A nanobody against a FeoA-like domain, mutation by mutation

The starting design was a nanobody of 117 residues, modelled with all three CDRs and part of its framework lying against a ferrous iron transporter FeoA-like domain-containing protein from Loigolactobacillus. All structures and binding outcomes here are computer predictions, not measurements.

Target sequence: MFLFKQTPSETFYIHDLTALDEKTQHRLRDLGLTLGKKVKIIRRYPFNGPIIITFDQQRVGLRRQLVAQLKGGTL

Starting design: QLQLVESGGGLVQAGGSMRLSCAASGSISSKLQGWHRQAPGKQRELVAAIRGGLTAYDDSVKGRFTISRDNTKNTVYLQMNSLKVEDTAVYYCARIFEYDDFVDQYWGQGTQVTVSS

Here is the predicted structure of the unmutated complex.
């Protein structure tokens, strides 16, 4: 599915970091993306492309499957 | 260092056409590129994207806008036809770089497109 429209109400809390390798966990921690952080999805690129999230006035692009893991399993 | 420069914007009458260009300086290649626009008081939104041979468009521009790429000039284009007043916005090109589980977005400075009735 190719989704261009931003969904302004889509937010979630960082849920599960234990399945991620330590390099990824360290990078997420350095960005402030820790357990319980509230984040908002502001863009989904087409072609199974990345997702852009915003939190604390920052924007971070993540692979779609990493976002699914952070949400707790579904996109 | 990657720099993106948009050009081709300006004033155009409704029903008219305009082509935007996004030239990149630097040696970083990107598989995913797009055009976004930001109208006054609104958030920046994706209008068109290109990845390899695949293109995708927002429903509001489908059939009127065409994104294309010239790899030899490292330039991405947005051909805009049948322009409407609602298309008035600052248009930004973007290149999306993916590495591991993370992504960087690079933006140009933007070019104003104003569609008059």

Numbering runs sequentially along each chain, not by an antibody scheme. The binder's CDR2 gathered around target F4, P46 and F47, while binder H36 and Q105 hydrogen-bonded to target R43 and Y45. In CDR3, F102 rested among target R27, L28, L31 and L62, and its neighbors D101 and V103 paired with the backbone of target R63 and G61, respectively. This design was the first running best, and every mutation below was in the binder.

Step 1 combined R51->K, E98->M and Q105->V. R51 had touched target F47, E98 target P50, and Q105 target R43, Y45 and I52. Predicted binding was essentially unchanged, so the starting design stayed. K51 kept its contact and M98 also reached target R63, but V105 lost the glutamine's hydrogen bonds. Gains and losses may have cancelled.

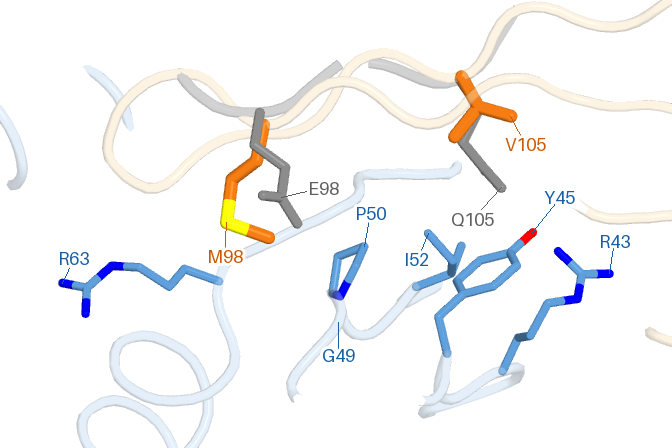
E98->M and Q105->V near target R43, Y45, P50 and R63, with old side chains gray, new ones orange and target residues blue. In every panel, a dashed line is a polar contact in that particular model; the text follows the consensus of the predictions, so the two can differ.

Step 2 made L54->N, Y99->F and D101->P. L54 had leaned on target F47, Y99 had grazed R27, and D101 had met R63 and L66. The modelled interaction got weaker. N54 and P101 retained their partners, while F99 had no lasting contact and binder H36 lost target R43. No single cause stood out.

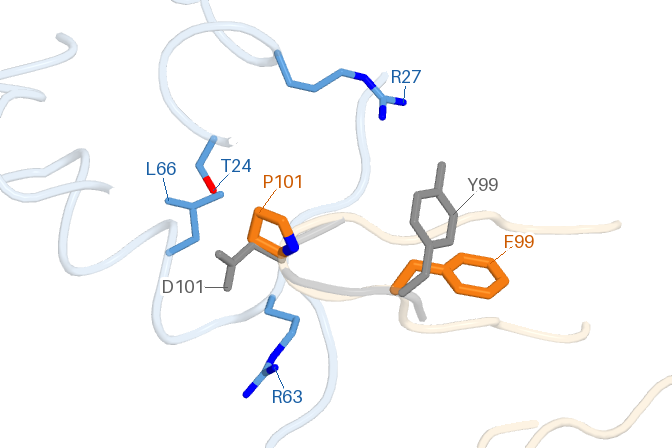
D101->P and Y99->F with target T24, R27, R63 and L66.

Step 3 tried R51->L, A56->I and D100->K. R51 and A56 had sat against target F47, A56 also against F4 and P46, and the D100 backbone had bonded to target R63. The set was computed to be unfavorable. I56 added target F2 and L3, but binder H36 lost its hydrogen bonds, so the extra bulk may have shifted the binder.

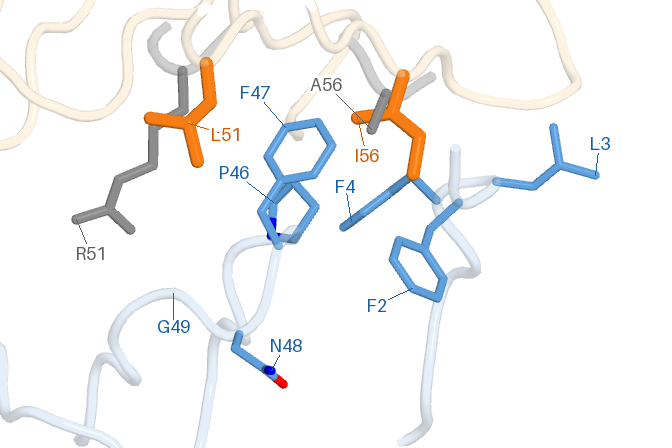
A56->I and R51->L with target F2, L3, F4, P46 and F47.

Step 4 brought L32->W and I96->W, both beside target Y45, and F102->N, among the target's leucines. The modelled interface deteriorated sharply, and the binder could not be placed reliably. Crowding by the tryptophans or a polar amide in a greasy site could have been responsible.

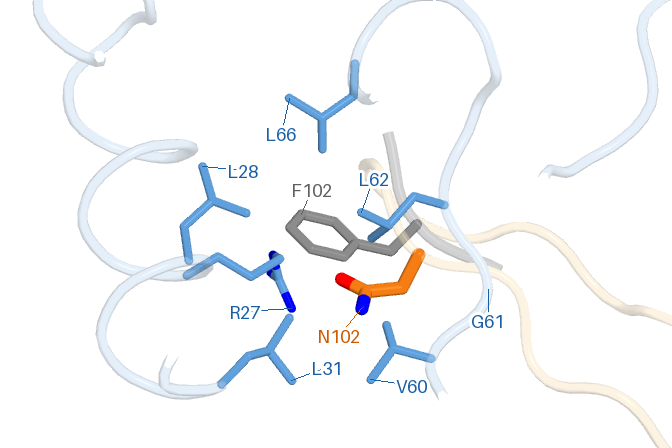
F102->N with target R27, L28, L31 and L62.

Step 5 made L32->F, Y99->V and F102->Y. L32 had touched target Y45 and P50, and both aromatics had been near target R27. Predicted binding was greatly reduced. With no trustworthy structure, a poor fit for the ring at 32 or the hydroxyl at 102 remained a guess.

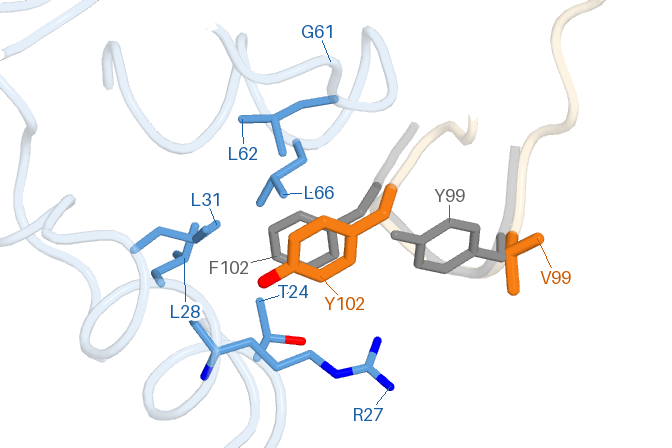
F102->Y and Y99->V with target T24, R27, L28 and L31.

Step 6 joined L32->D, A49->G and D100->E, at positions that had contacted target Y45 and P50, P46, and R63, respectively. This was predicted to impair binding. E100 kept the backbone bond, but D32 only brushed target P50 and G49 lost P46. Stripping away nonpolar contact was the likely cost.

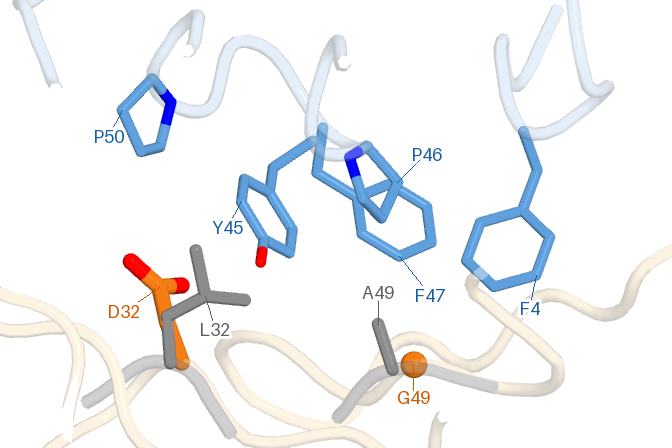
L32->D and A49->G with target Y45, P46 and P50.

Step 7 tried A56->V, D100->M and Q105->F. A56 had nestled by target F4, P46 and F47, while D100 had bonded to target R63, and Q105 to R43 and Y45. The modelled interaction became much weaker. No dependable arrangement emerged to explain it, although a phenyl ring cannot supply glutamine's hydrogen bonds.

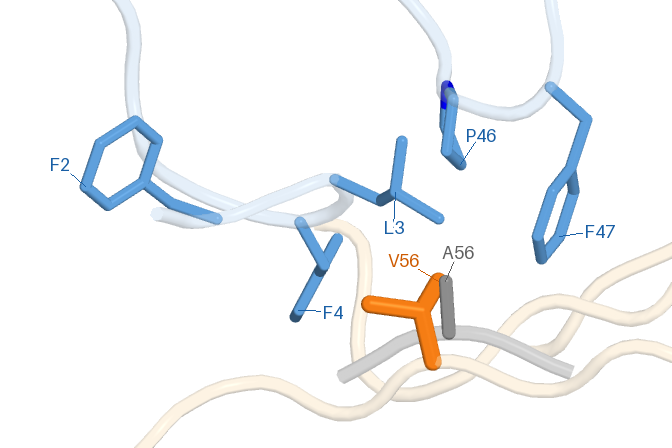
A56->V with target F2, F4, P46 and F47.

Step 8 made L32->V beside target Y45, A56->S beside F4, and D100->N beside R63. Predicted binding was reduced, and the placement was again uncertain. Even modest substitutions were unfavorable together, perhaps because they thinned the hydrophobic surface.

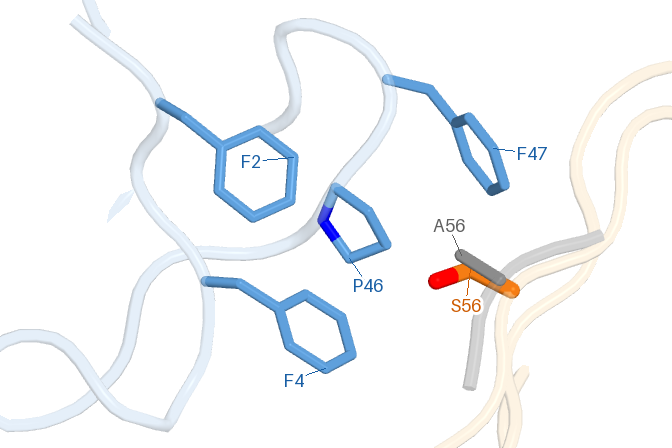
A56->S with target F2, F4, P46 and F47.

Step 9 combined L54->D, Y57->S and F102->G. L54 had touched target F47, Y57 had skimmed F4, and F102 had occupied the leucine patch. The modelled interface held about level, and the mutations were not kept. G102 gave up the patch, but D54 reached target F2 and the S57 backbone paired with F2 and F4. The added grip on this strand may have compensated for the missing ring.

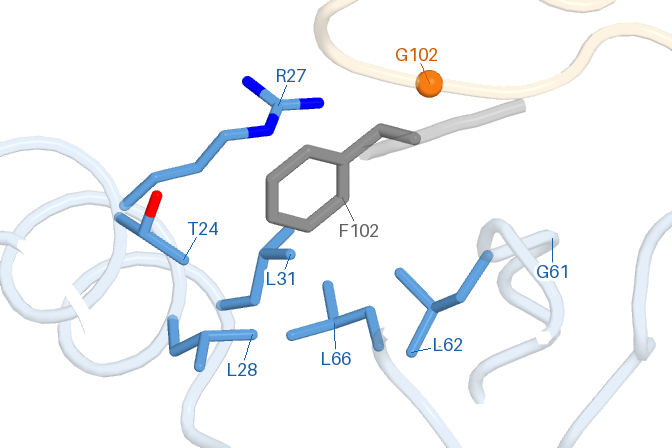
F102->G with target R27, L28, L31 and L62.

Step 10 introduced R51->F and L54->F, both on target F47, and Y99->R, at the edge of target R27. It was computed to be neutral and was not adopted. Both rings lay against F47, F54 also met target F2, and R99 found no stable partner. These positions appeared tolerant of quite different chemistry.

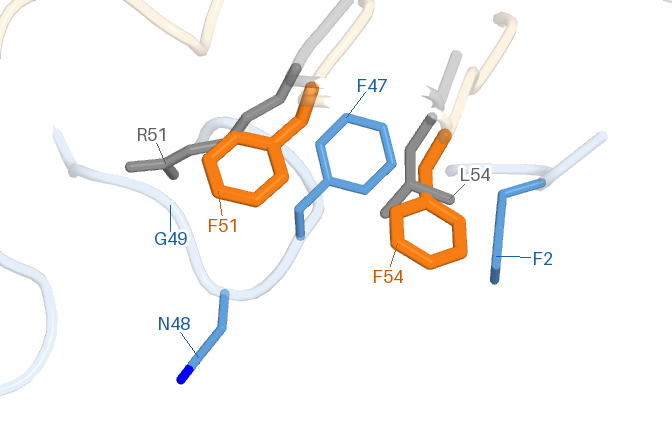
L54->F and R51->F with target F2 and F47.

Step 11 made F97->P, F102->I and V103->A. F97 had lacked a regular contact, F102 had filled the leucine patch, and V103 had lain along target P50, G61 and L62. The modelled interface deteriorated. P97 now touched target I52, I102 held only L31, and A103 lost the backbone bond to G61, suggesting that CDR3 had slipped along the target.

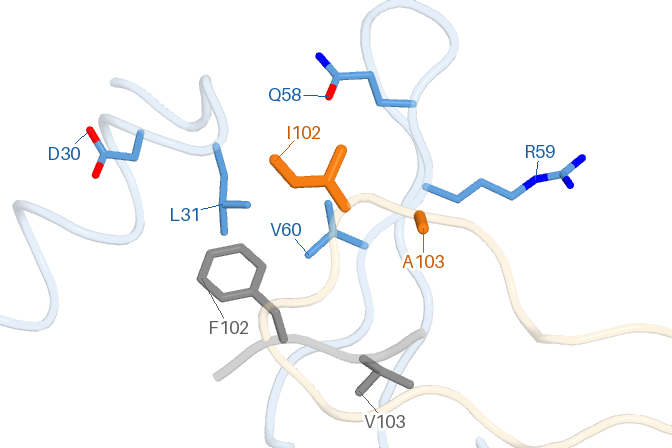
F102->I and V103->A with target L31, R59 and V60, the old binder overlaid on the new pose.

Step 12 tried L54->V, I96->V and D101->N. The old residues had touched target F47, Y45, and R63 with L66, respectively. Predicted binding was improved, and this became the running best. Those contacts survived, V54 added target F2, and N101 hydrogen-bonded to target T24. Binder F102 also reached T24, and binder D100 formed a salt bridge with target K23. The amide, which can donate hydrogen bonds, may have settled CDR3 against the helix, but no mutation was tested alone.

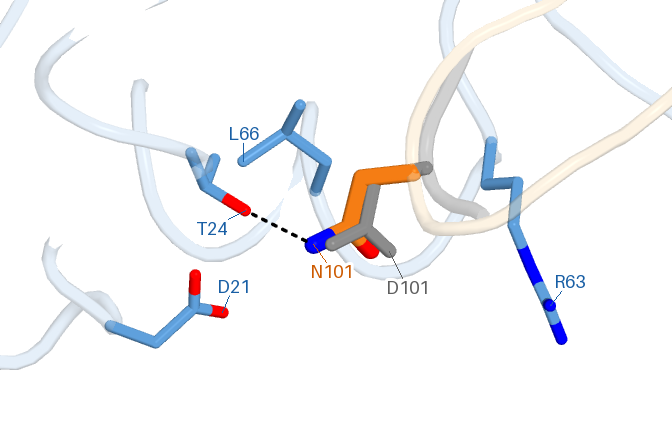
D101->N with target D21, T24, R63 and L66.

Step 13 made only Q105->I. In the running best, the glutamine hydrogen-bonded to target Y45 and rested on Y45 and I52. The mutation was computed to be unfavorable. Isoleucine touched both residues but lost the bond, and the binder's contacts with target Q6 disappeared too. Nonpolar contact apparently could not replace the amide here.

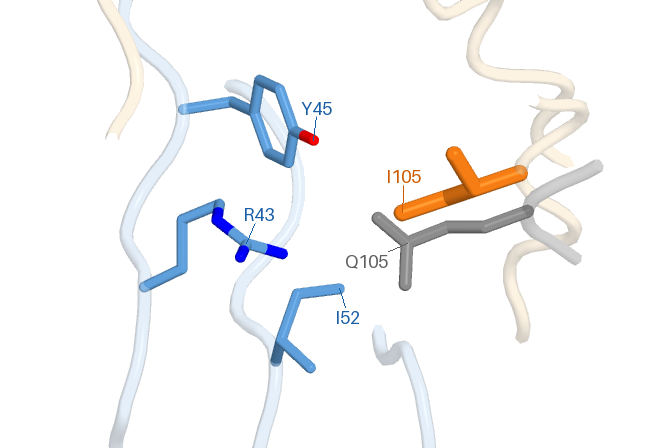
Q105->I with target R43, Y45 and I52.

Step 14 was D100->G, at the residue that bridged to target K23 and bonded through its backbone to R63. The modelled interaction got stronger, and G100 was carried forward. Glycine lost both bonds and scarcely reached R63, so the contacts did not explain the gain. Its backbone freedom may have relaxed the loop.

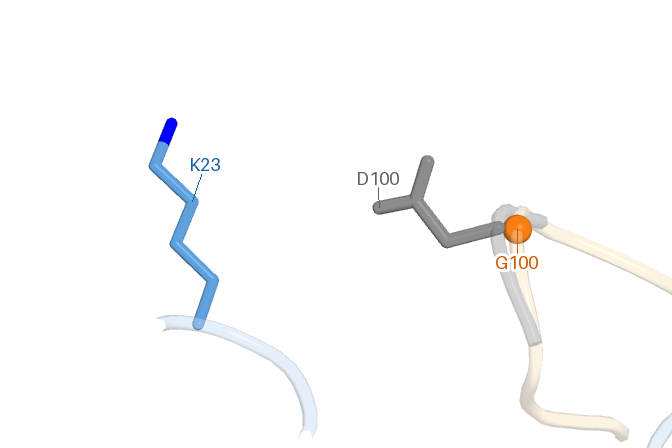
D100->G with target K23.

Step 15 combined A49->M, G100->E and F102->Y. A49 had touched target P46 and F47, G100 had grazed R63, and F102 had met T24, R27 and the leucines. Predicted binding fell steeply. M49 spread onto target F4 and Y45 and E100 restored the K23 salt bridge, but Y102 lost T24, L28 and L31. As in step 5, the hydroxyl may have suited this patch poorly, though neither step isolated it.

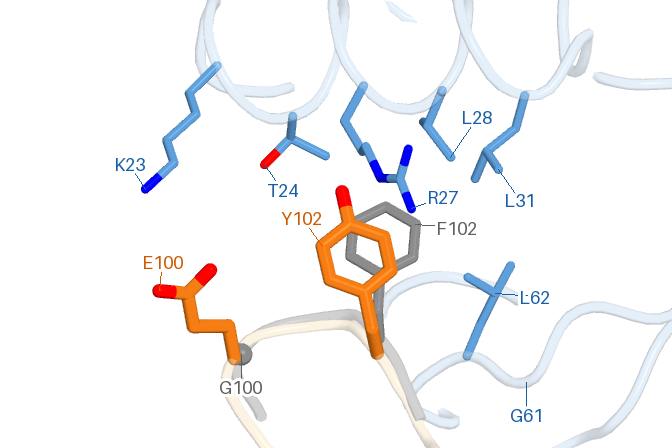
F102->Y and G100->E with target K23, R27, L28, L31 and L62.

Step 16 made T55->I, where the backbone paired with target F2. Predicted binding was about the same, and threonine stayed. Isoleucine preserved the pairing, which probably depended little on the side chain.

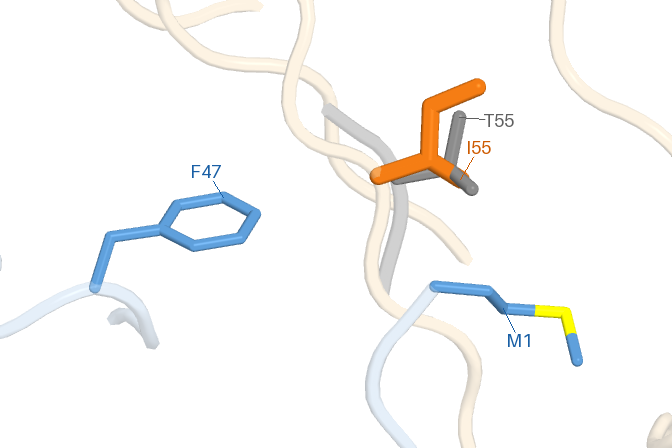
T55->I with target M1 and F47.

Step 17 tested Q105->V alone, again replacing the glutamine on target Y45 and I52. It was predicted to impair binding severely. Valine hardly reached either residue, and CDR2 lost its hold on target F2. The short nonpolar side chain probably removed an anchor. In step 1, the accompanying mutations or the earlier background may have masked that cost.

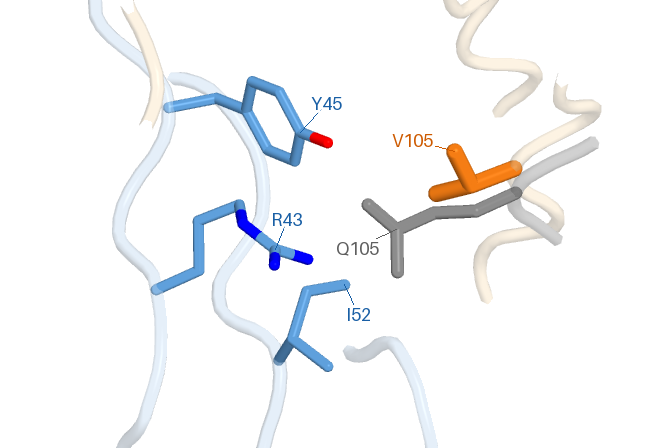
Q105->V with target R43, Y45 and I52.

Step 18 brought V54->R, T55->I and V103->A. V54 had touched target F2 and F47, T55 had paired with F2, and V103 had lain on P50 and G61. The modelled interface improved, giving a new running best. R54 kept F47, I55 kept its pairing, and A103, unlike in step 11, held its backbone bond to G61. Binder R51 gained a bond to the F47 backbone, and binder V96 reached P50. Since T55->I alone had been neutral, the benefit probably involved one or both of the other mutations.

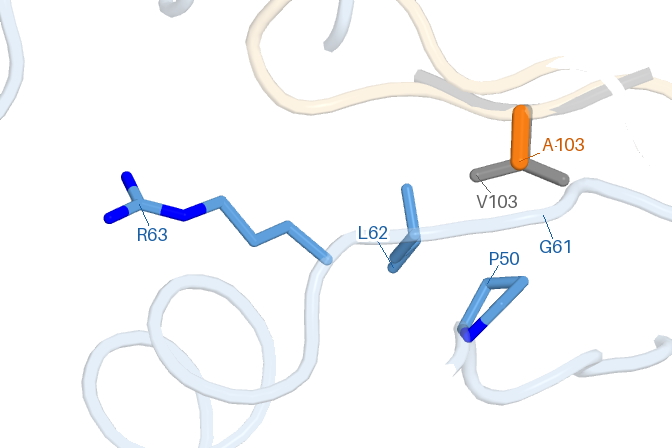
V103->A with target P50, G61, L62 and R63.

That design was the overall best, with predicted binding far stronger than at the start and a confidently modelled interface. It carried L54->R, T55->I, I96->V, D100->G, D101->N and V103->A.

Final design: QLQLVESGGGLVQAGGSMRLSCAASGSISSKLQGWHRQAPGKQRELVAAIRGGRIAYDDSVKGRFTISRDNTKNTVYLQMNSLKVEDTAVYYCARVFEYGNFADQYWGQGTQVTVSS

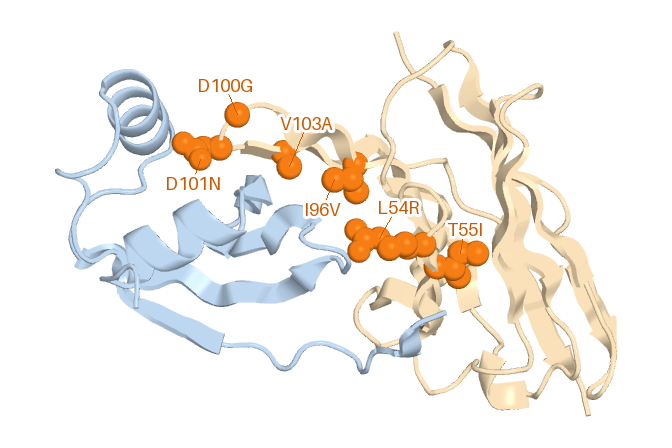
The whole final complex, with the target pale blue, the binder pale orange and side chains that differ from the start as orange spheres.

The predictions favored a binder that held three parts of this target. At target R43 and Y45, they favored hydrogen bonding from binder Q105, the preference best supported by single mutations, with H36 and nonpolar L32 and V96 also on Y45. At target F2, F4, P46 and F47, they favored backbone pairing from binder positions 55, 57 and 59 and small alanines at 49 and 56, while 51 and 54 accepted varied side chains. At the target's helix and neighboring strand, they favored flexible G100, N101 bonding to T24, F102 on the leucines, and backbone bonds from 101 and 103 to R63 and G61.

The clearest thing to avoid was a hydrophobic replacement for binder Q105. On the weaker evidence of combined mutations, the predictions also disfavored polar groups at 102 and replacements at 32, 49 or 56. A salt bridge to target K23 was not needed for better predicted binding.